# An antibody Fv at the surface of a Pontibacter thioredoxin-family protein

The starting design is an antibody Fv whose heavy chain (HC) faces a positively charged helix of the target, while its light chain (LC) covers a neighbouring, largely uncharged patch. The target is a thiol-disulfide isomerase or thioredoxin from Pontibacter indicus. Every structure and every effect on binding here is computed, not measured.

Target sequence: MPFYFLFLPWLLAFSLALGRSMAQHPQPSEPSIKIGQPVPDVSFSRVLHHPAGTARLSDFRGKLVLIDFWATWCGSCKLALPKLDAIQQEFGDKVQVLLVNSQSTGDTEAKIEKYFDRWRRPDGSRYPLAAAVNDTTLNALFPHQLIPHIVWIAPNGTLHAVTGADELTPEKVRAALKGNRRHTRNHDKP

Starting design: VH: QVQLQQSGAELVKPGASVKISCKASGVTFTDFYMNWVKQRPGKGLEWIGQIDADDGDTNYNGKFKGKATLTADKSSSTAYMQLSSLSSEDSAVYFCARDDGTDHTTAFEYWGQGTSVTVSS VL: DIQMTQTTSSLSASLGDRVTISCRASQDINNALNWYQQKPDGTVKLLIYYATTLTSGVPSRFSGSGSGTDYSLTISNLEQEDIATYFCQQVDSLIHTFGGGTKLEIK

Numbering is sequential along each chain, with no antibody scheme. Binder residues carry HC or LC, and all others belong to the target.

HC Asp52, HC Asp54 and HC Asp55 form salt bridges with Lys114, and HC Asp57 with Lys111. Arg118 pairs with HC Asp52 and hydrogen-bonds to the backbone of HC Thr30 and HC Asp31. HC His104 rests against Trp119, and HC Thr106 hydrogen-bonds to Lys78. The light chain lies over Trp73, Gly75, Ser76 and Leu79, with LC Asp92 hydrogen-bonded to the side chain and backbone of Ser76.

Each trial alters the best design so far, called the template, and is compared with it.

## The CDR3 loops and their neighbours

How does HC p.Asp103Phe / LC p.Asp92Gly affect the favourability of binding? It drops sharply in the prediction. In the template, HC Asp103 only grazes Trp119, while LC Asp92 holds Ser76. The variant cannot be placed reliably. Glycine has no side chain to offer Ser76, and phenylalanine adds bulk, so either change could be responsible.

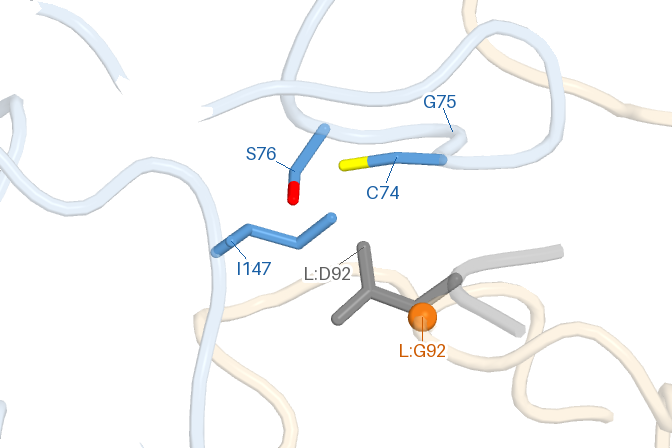
LC p.Asp92Gly is shown with the old side chain in gray, the new residue in orange, and target Cys74, Gly75, Ser76 and Ile147 in blue. Here and below, any dashes link polar atoms that lie close in one sampled model; only those that persist from model to model count as bonds in the text.

Is there any binding benefit from HC p.Asp52Lys / LC p.Ser93Trp? None: the pair is a large predicted liability. HC Asp52 bridges Lys114 and Arg118 in the template, and LC Ser93 hardly reaches Trp73. No dependable arrangement emerges for the variant. A lysine facing positive charges plausibly repels them, though the bulky tryptophan may also interfere.

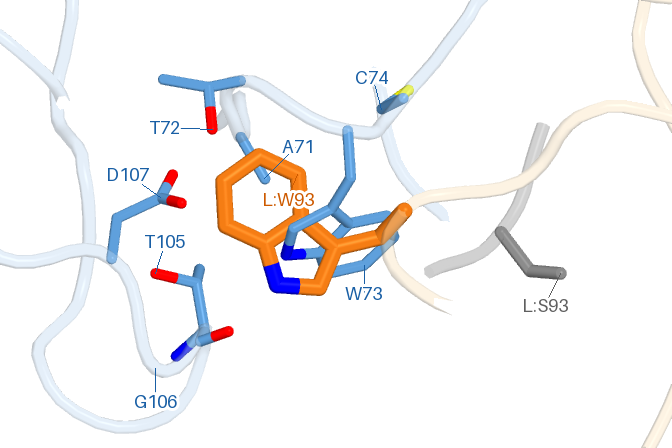
LC p.Ser93Trp, overlaid on the template's pose, appears near target Thr72, Trp73, Thr105 and Asp107.

Is binding diminished in the HC p.Thr106Asp variant? No, it is predicted to be enhanced. The threonine's hydrogen bond to Lys78 becomes a salt bridge. Matching the lysine's charge apparently outweighs the loss of contact between LC Tyr50 and Gly75. This variant becomes the template.

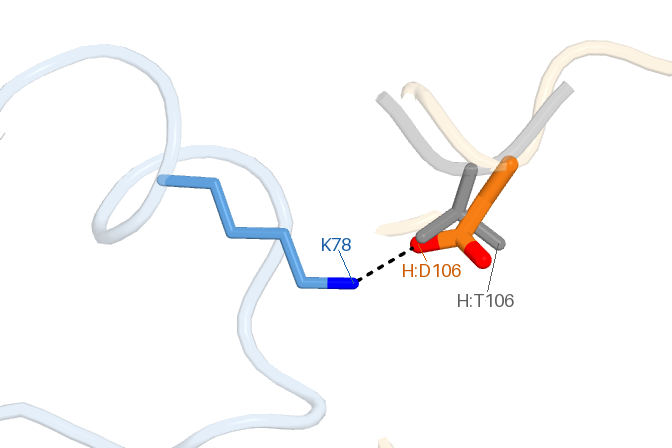
HC p.Thr106Asp is shown beside target Lys78.

What is the verdict on HC p.His104Ser / LC p.Asp92Gln? Unfavourable, with much weaker binding expected. The template's HC His104 lies against Arg118 and Trp119 and hydrogen-bonds to the Arg118 backbone, while LC Asp92 engages Ser76. The variant's placement is uncertain. Serine may be too small to replace the histidine ring, but the two changes cannot be separated here.

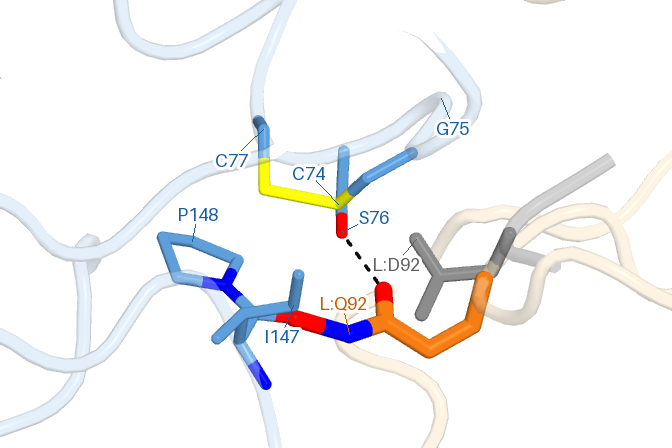
LC p.Asp92Gln is shown with target Cys74 to Cys77, Ile147 and Pro148.

How is binding affected by LC p.Asp28Ile / LC p.Asp92Ile? Very negatively, as modelled. LC Asp28 has no consistent partner in the template, whereas LC Asp92 bonds to Ser76, and the variant finds no trustworthy position. Isoleucine's side chain cannot hydrogen-bond, which points to LC position 92 without clearing the other change.

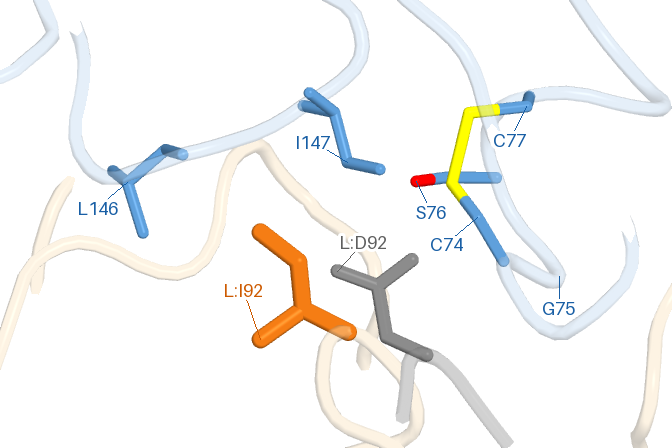
LC p.Asp92Ile appears among target Cys74 to Cys77, Leu146 and Ile147.

## Around Arg118, Lys111 and Ser76

Does the HC p.Asp31Phe variant hold the target as well as the template does? No, its predicted hold is far weaker. The backbone hydrogen bond to Arg118 disappears, and the phenylalanine merely brushes that residue. The binder shifts: HC Thr30 and HC His104 lose contacts with Arg118, and HC Asp57 replaces HC Asp54 as a partner of Lys114. Even a residue that binds through its backbone can evidently be sensitive to replacement.

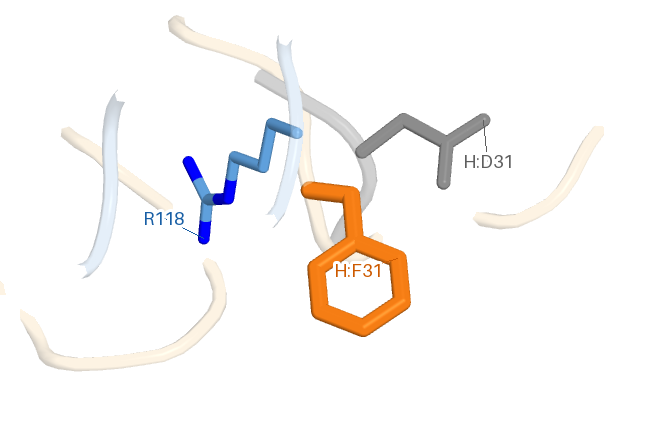
HC p.Asp31Phe is shown beside target Arg118.

What happens to the favourability of binding with HC p.Asp57Glu / LC p.Asp92Glu? It is computed to fall steeply. Yet HC Glu57 keeps the salt bridge to Lys111, and LC Glu92 keeps the Ser76 bonds while adding a backbone hydrogen bond to Gly75. The contacts do not explain this result.

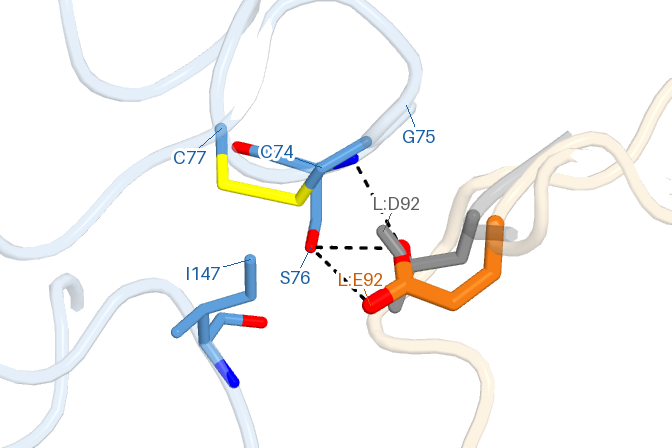
LC p.Asp92Glu is shown with target Cys74 to Cys77 and Ile147.

Does LC p.Ile29Thr bring any binding benefit? No, it is a predicted liability. Old and new residues alike make only glancing contact with Ser76. The binder moves, adding hydrogen bonds from the HC His104 backbone to Lys78 and from LC Asn30 to the Ile147 backbone. These gains do not account for the decline; perhaps isoleucine supports the shape of its own loop.

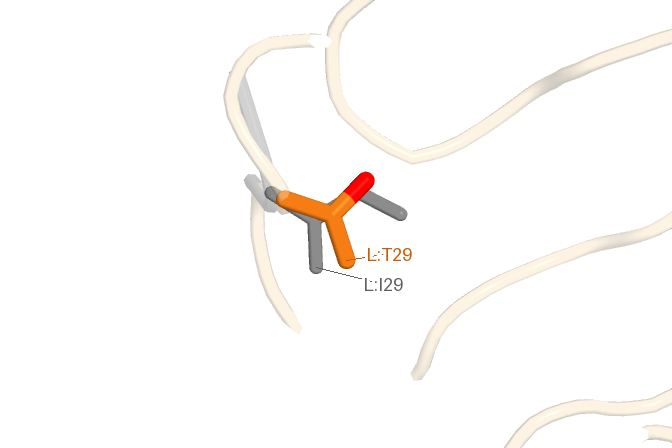
LC p.Ile29Thr is shown with the old binder overlaid on the new pose and no target residue close enough to draw.

Is binding diminished by LC p.Asp92Val? Yes, greatly, according to the prediction. The side chain that bonds to Ser76 is gone, and the variant has no reliable placement. Because this change comes alone, it shows that the position matters. A polar side chain seems necessary here, although polarity did not protect the earlier pairs containing glutamine or glutamate.

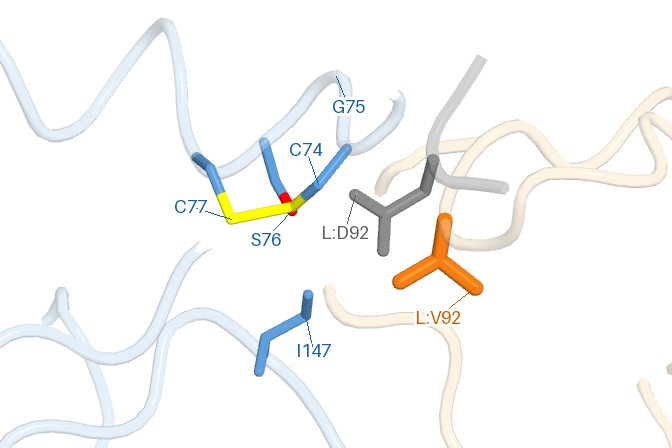
LC p.Asp92Val appears beside target Cys74 to Cys77 and Ile147.

## HC CDR2 and the basic helix

What is the binding verdict on HC p.Phe32Leu / HC p.Asn59Asp? Indifferent, with no real difference predicted. HC Asp59 turns a marginal contact with Lys111 into a salt bridge, while HC Leu32 loses the phenylalanine's faint contact with Arg118. LC Tyr50 regains its hydrogen bond to the Gly75 backbone. The effects may cancel or may each be small, and neither change is kept.

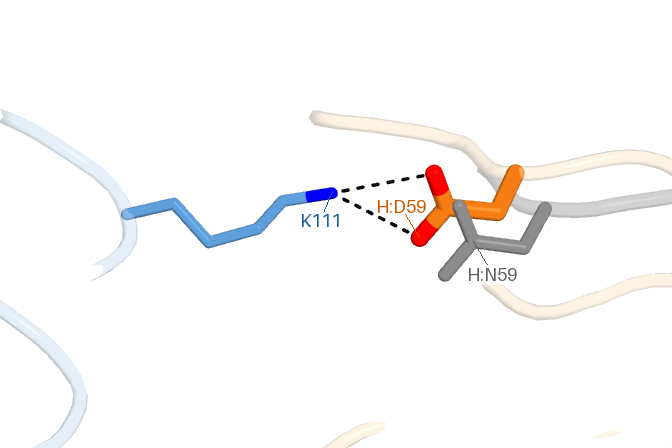
HC p.Asn59Asp is shown beside target Lys111.

How does binding respond to HC p.Asp55Asn / HC p.Asp57Pro? Negatively, by a wide predicted margin. The template's aspartates pair with Lys114 and Lys111 respectively, and without them the binder's position is unresolved. Both changes remove negative charge opposite the basic helix, and proline may also distort the loop.

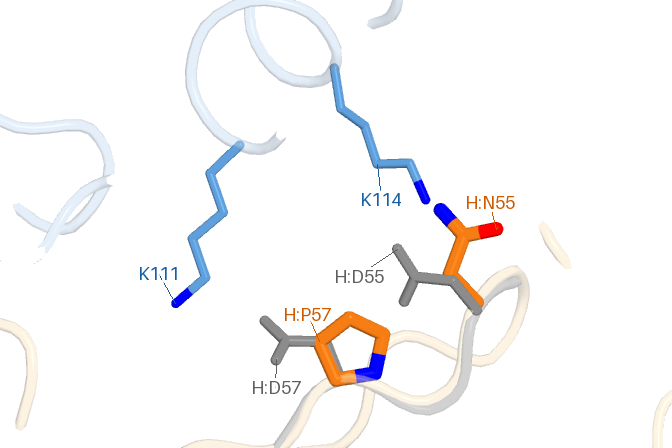
HC p.Asp55Asn / HC p.Asp57Pro, overlaid on the template's pose, is shown with target Lys111 and Lys114.

Does the HC p.Asp54Ile / LC p.Leu94Lys variant hold the target as well as before? Yes, and it is predicted to hold better. HC position 54 trades its Lys114 salt bridge for a light touch on Arg118, and HC Asp57 picks up Lys114. HC Asp31 now lies against Arg118 and pairs with its charge, as the backbone bonds from HC Thr30 and HC Asp31 lapse. LC Lys94 stays against Trp73, as leucine does, and also hydrogen-bonds to the backbone of target Thr105, a combination that suits a long side chain with a polar tip. Either change may supply the gain, and both enter the template.

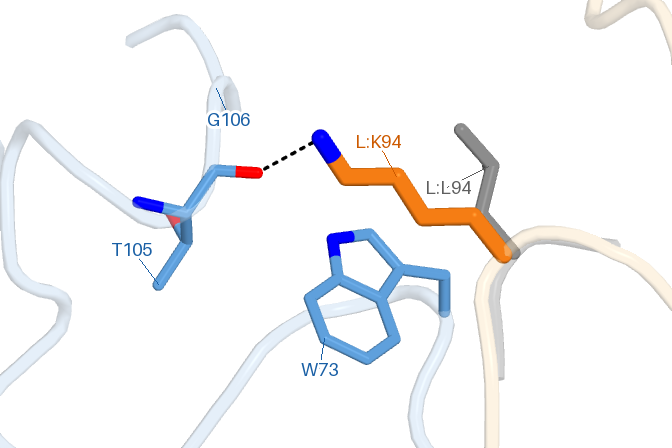
LC p.Leu94Lys is shown with target Trp73, Thr105 and Gly106.

## LC CDR3 and the heavy-chain loops

How is the favourability of binding affected by HC p.His104Lys / LC p.Asp92Gln? It is predicted to go down. HC Lys104 keeps none of the histidine's contacts with Arg118 and Trp119, possibly because the arginine repels it. LC Gln92 still bonds to the Ser76 side chain but exchanges the Ser76 backbone for that of Ile147. As the binder shifts, LC Asp28 meets Leu146, but HC Asp31 releases Arg118 and HC Asn59 loses a hydrogen bond to Lys111.

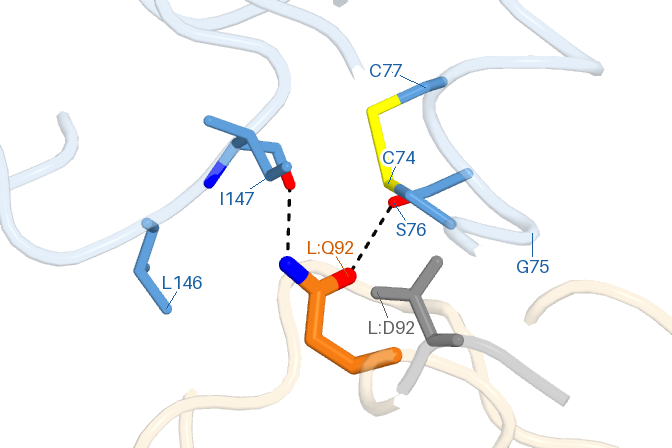
LC p.Asp92Gln appears with target Cys74 to Cys77, Leu146 and Ile147.

Is any binding benefit expected from LC p.Asp92Gln / LC p.Lys94Arg? None; the modelled binding is weaker. LC Gln92 again swaps the Ser76 backbone for that of Ile147, and LC Arg94 reproduces the lysine's contacts with Trp73 and Thr105. LC Asp28, LC Tyr50 and HC Ile54 gain packing, but Arg118 loses its salt bridge to HC Asp31 and its hydrogen bond to HC His104. Those distant losses may outweigh the gains.

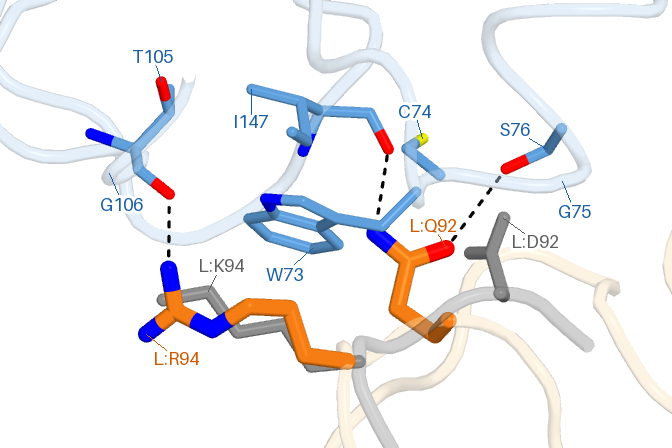
LC p.Asp92Gln / LC p.Lys94Arg is shown with target Trp73, Ser76, Thr105 and Ile147.

Is binding diminished in the HC p.Asp57Val / LC p.Ser93Tyr variant? Yes, predicted binding is greatly diminished. Where aspartate forms salt bridges with Lys111 and Lys114, HC Val57 only skims them. LC Tyr93 settles against Trp73, which serine scarcely reaches, while LC Ala32 comes away from Ser76. The lost charge pairing is a plausible cause, though this trial does not isolate it.

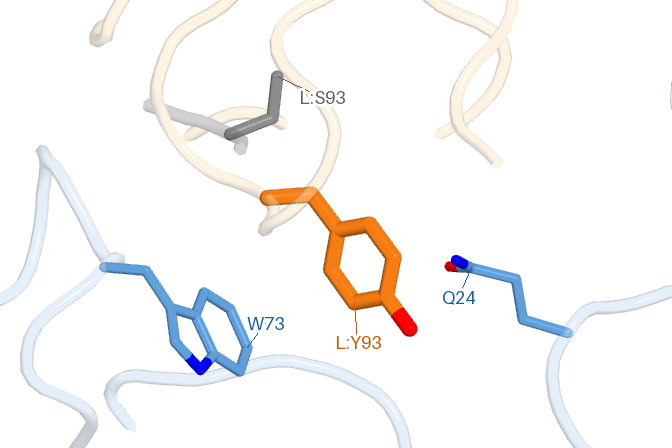
LC p.Ser93Tyr is shown beside target Gln24 and Trp73.

What is the verdict on HC p.Thr105Pro / LC p.Asp92Gln? Favourable, with stronger binding predicted. HC Thr105 has no lasting partner, but HC Pro105 nestles against Gly75, Lys78 and Leu79. LC Gln92 leaves Ser76 to lie against Leu146 and hydrogen-bond to the Ile147 backbone. The binder resettles, bringing HC Ile54 and HC Asp55 onto Arg118 and LC Asp28 onto Leu146. HC His104 loses contacts with Arg118 and Trp119, and HC Asp106 loses its salt bridge to Lys78.

Both changes enter the template. Since the same glutamine fares poorly in other pairings, the proline's packing may be what makes it useful, but neither is tested alone.

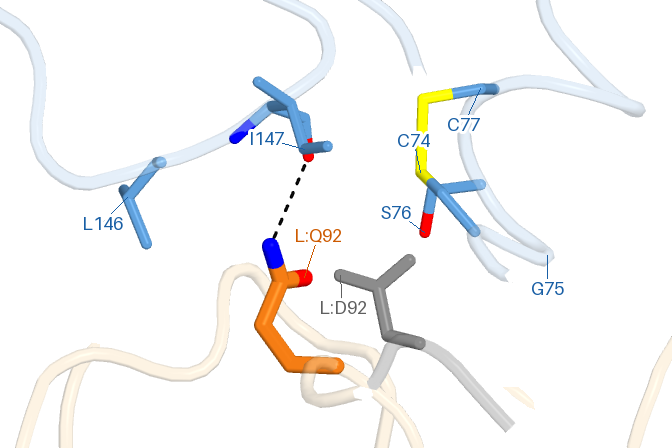
LC p.Asp92Gln is shown among target Cys74 to Cys77, Leu146 and Ile147.

How is binding affected by HC p.Ile54Asp, which restores the starting residue? Negatively, with a large predicted loss. The isoleucine's packing against Arg118 gives way to packing and a salt bridge with Lys114. HC Asp57 switches from Lys114 to Lys111, HC Asp55 loses Arg118, and LC Asn30 leaves Leu146. New contacts from HC Thr30 and HC Pro105 do not appear to compensate. With other acids already serving Lys114, a nonpolar side chain seems more useful here, and the template keeps isoleucine.

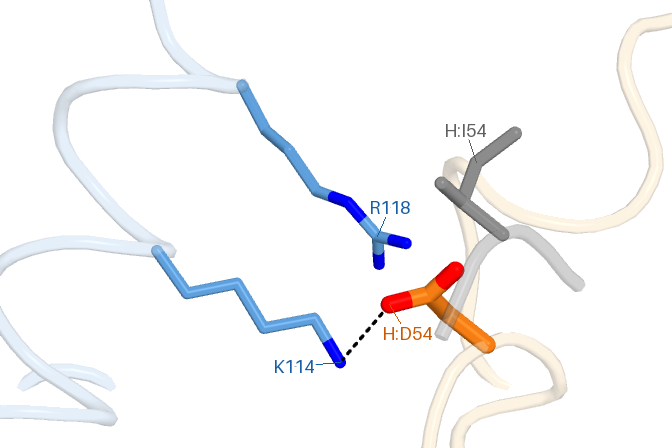
HC p.Ile54Asp is shown with target Lys114 and Arg118.

## The whole interface

The best design carries HC p.Asp54Ile / HC p.Thr105Pro / HC p.Thr106Asp / LC p.Asp92Gln / LC p.Leu94Lys. It is predicted to bind far better than the starting design, and its interface is modelled with confidence.

Final design: VH: QVQLQQSGAELVKPGASVKISCKASGVTFTDFYMNWVKQRPGKGLEWIGQIDAIDGDTNYNGKFKGKATLTADKSSSTAYMQLSSLSSEDSAVYFCARDDGTDHPDAFEYWGQGTSVTVSS VL: DIQMTQTTSSLSASLGDRVTISCRASQDINNALNWYQQKPDGTVKLLIYYATTLTSGVPSRFSGSGSGTDYSLTISNLEQEDIATYFCQQVQSKIHTFGGGTKLEIK

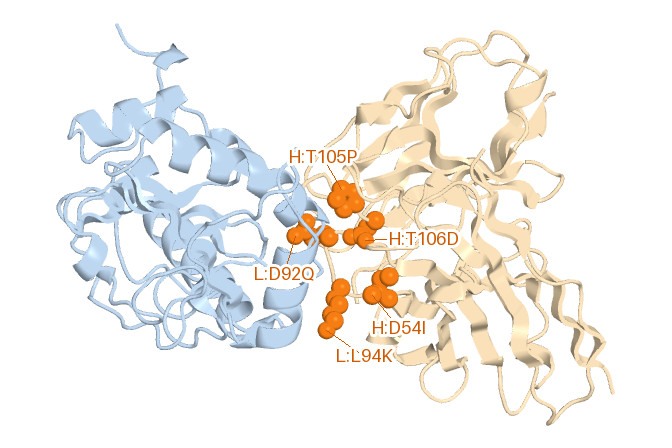
The final complex is shown with the target in pale blue, the binder in pale orange, and side chains that differ from the start as orange spheres.

Opposite Lys114 and Arg118, the predictions favour aspartates at HC positions 31, 52, 55 and 57, with nonpolar HC Ile54 lying against the arginine. At Gly75, Lys78 and Leu79, they favour the compact ring of HC Pro105, in combination with polar LC Gln92 reaching Leu146 and the Ile147 backbone. LC Asp28 and LC Asn30 also cover Leu146, and aromatic LC Tyr50 covers Leu79.

The long side chain of LC Lys94 lies against Trp73, although its charge sits close to the like charge of Lys111. HC Asp106 helps predicted binding when introduced, but its salt bridge is absent from the final pose, so its remaining value is uncertain.

The predictions argue against valine at LC position 92, and probably other nonpolar residues there, as well as phenylalanine at HC position 31 and threonine at LC position 29. Variants that remove the acid from HC position 52, 55 or 57 also fare badly, though always with a second change present. Adding acid is no general remedy: the pair containing HC Asp59 brings no predicted gain, and restoring HC Asp54 carries a large predicted cost.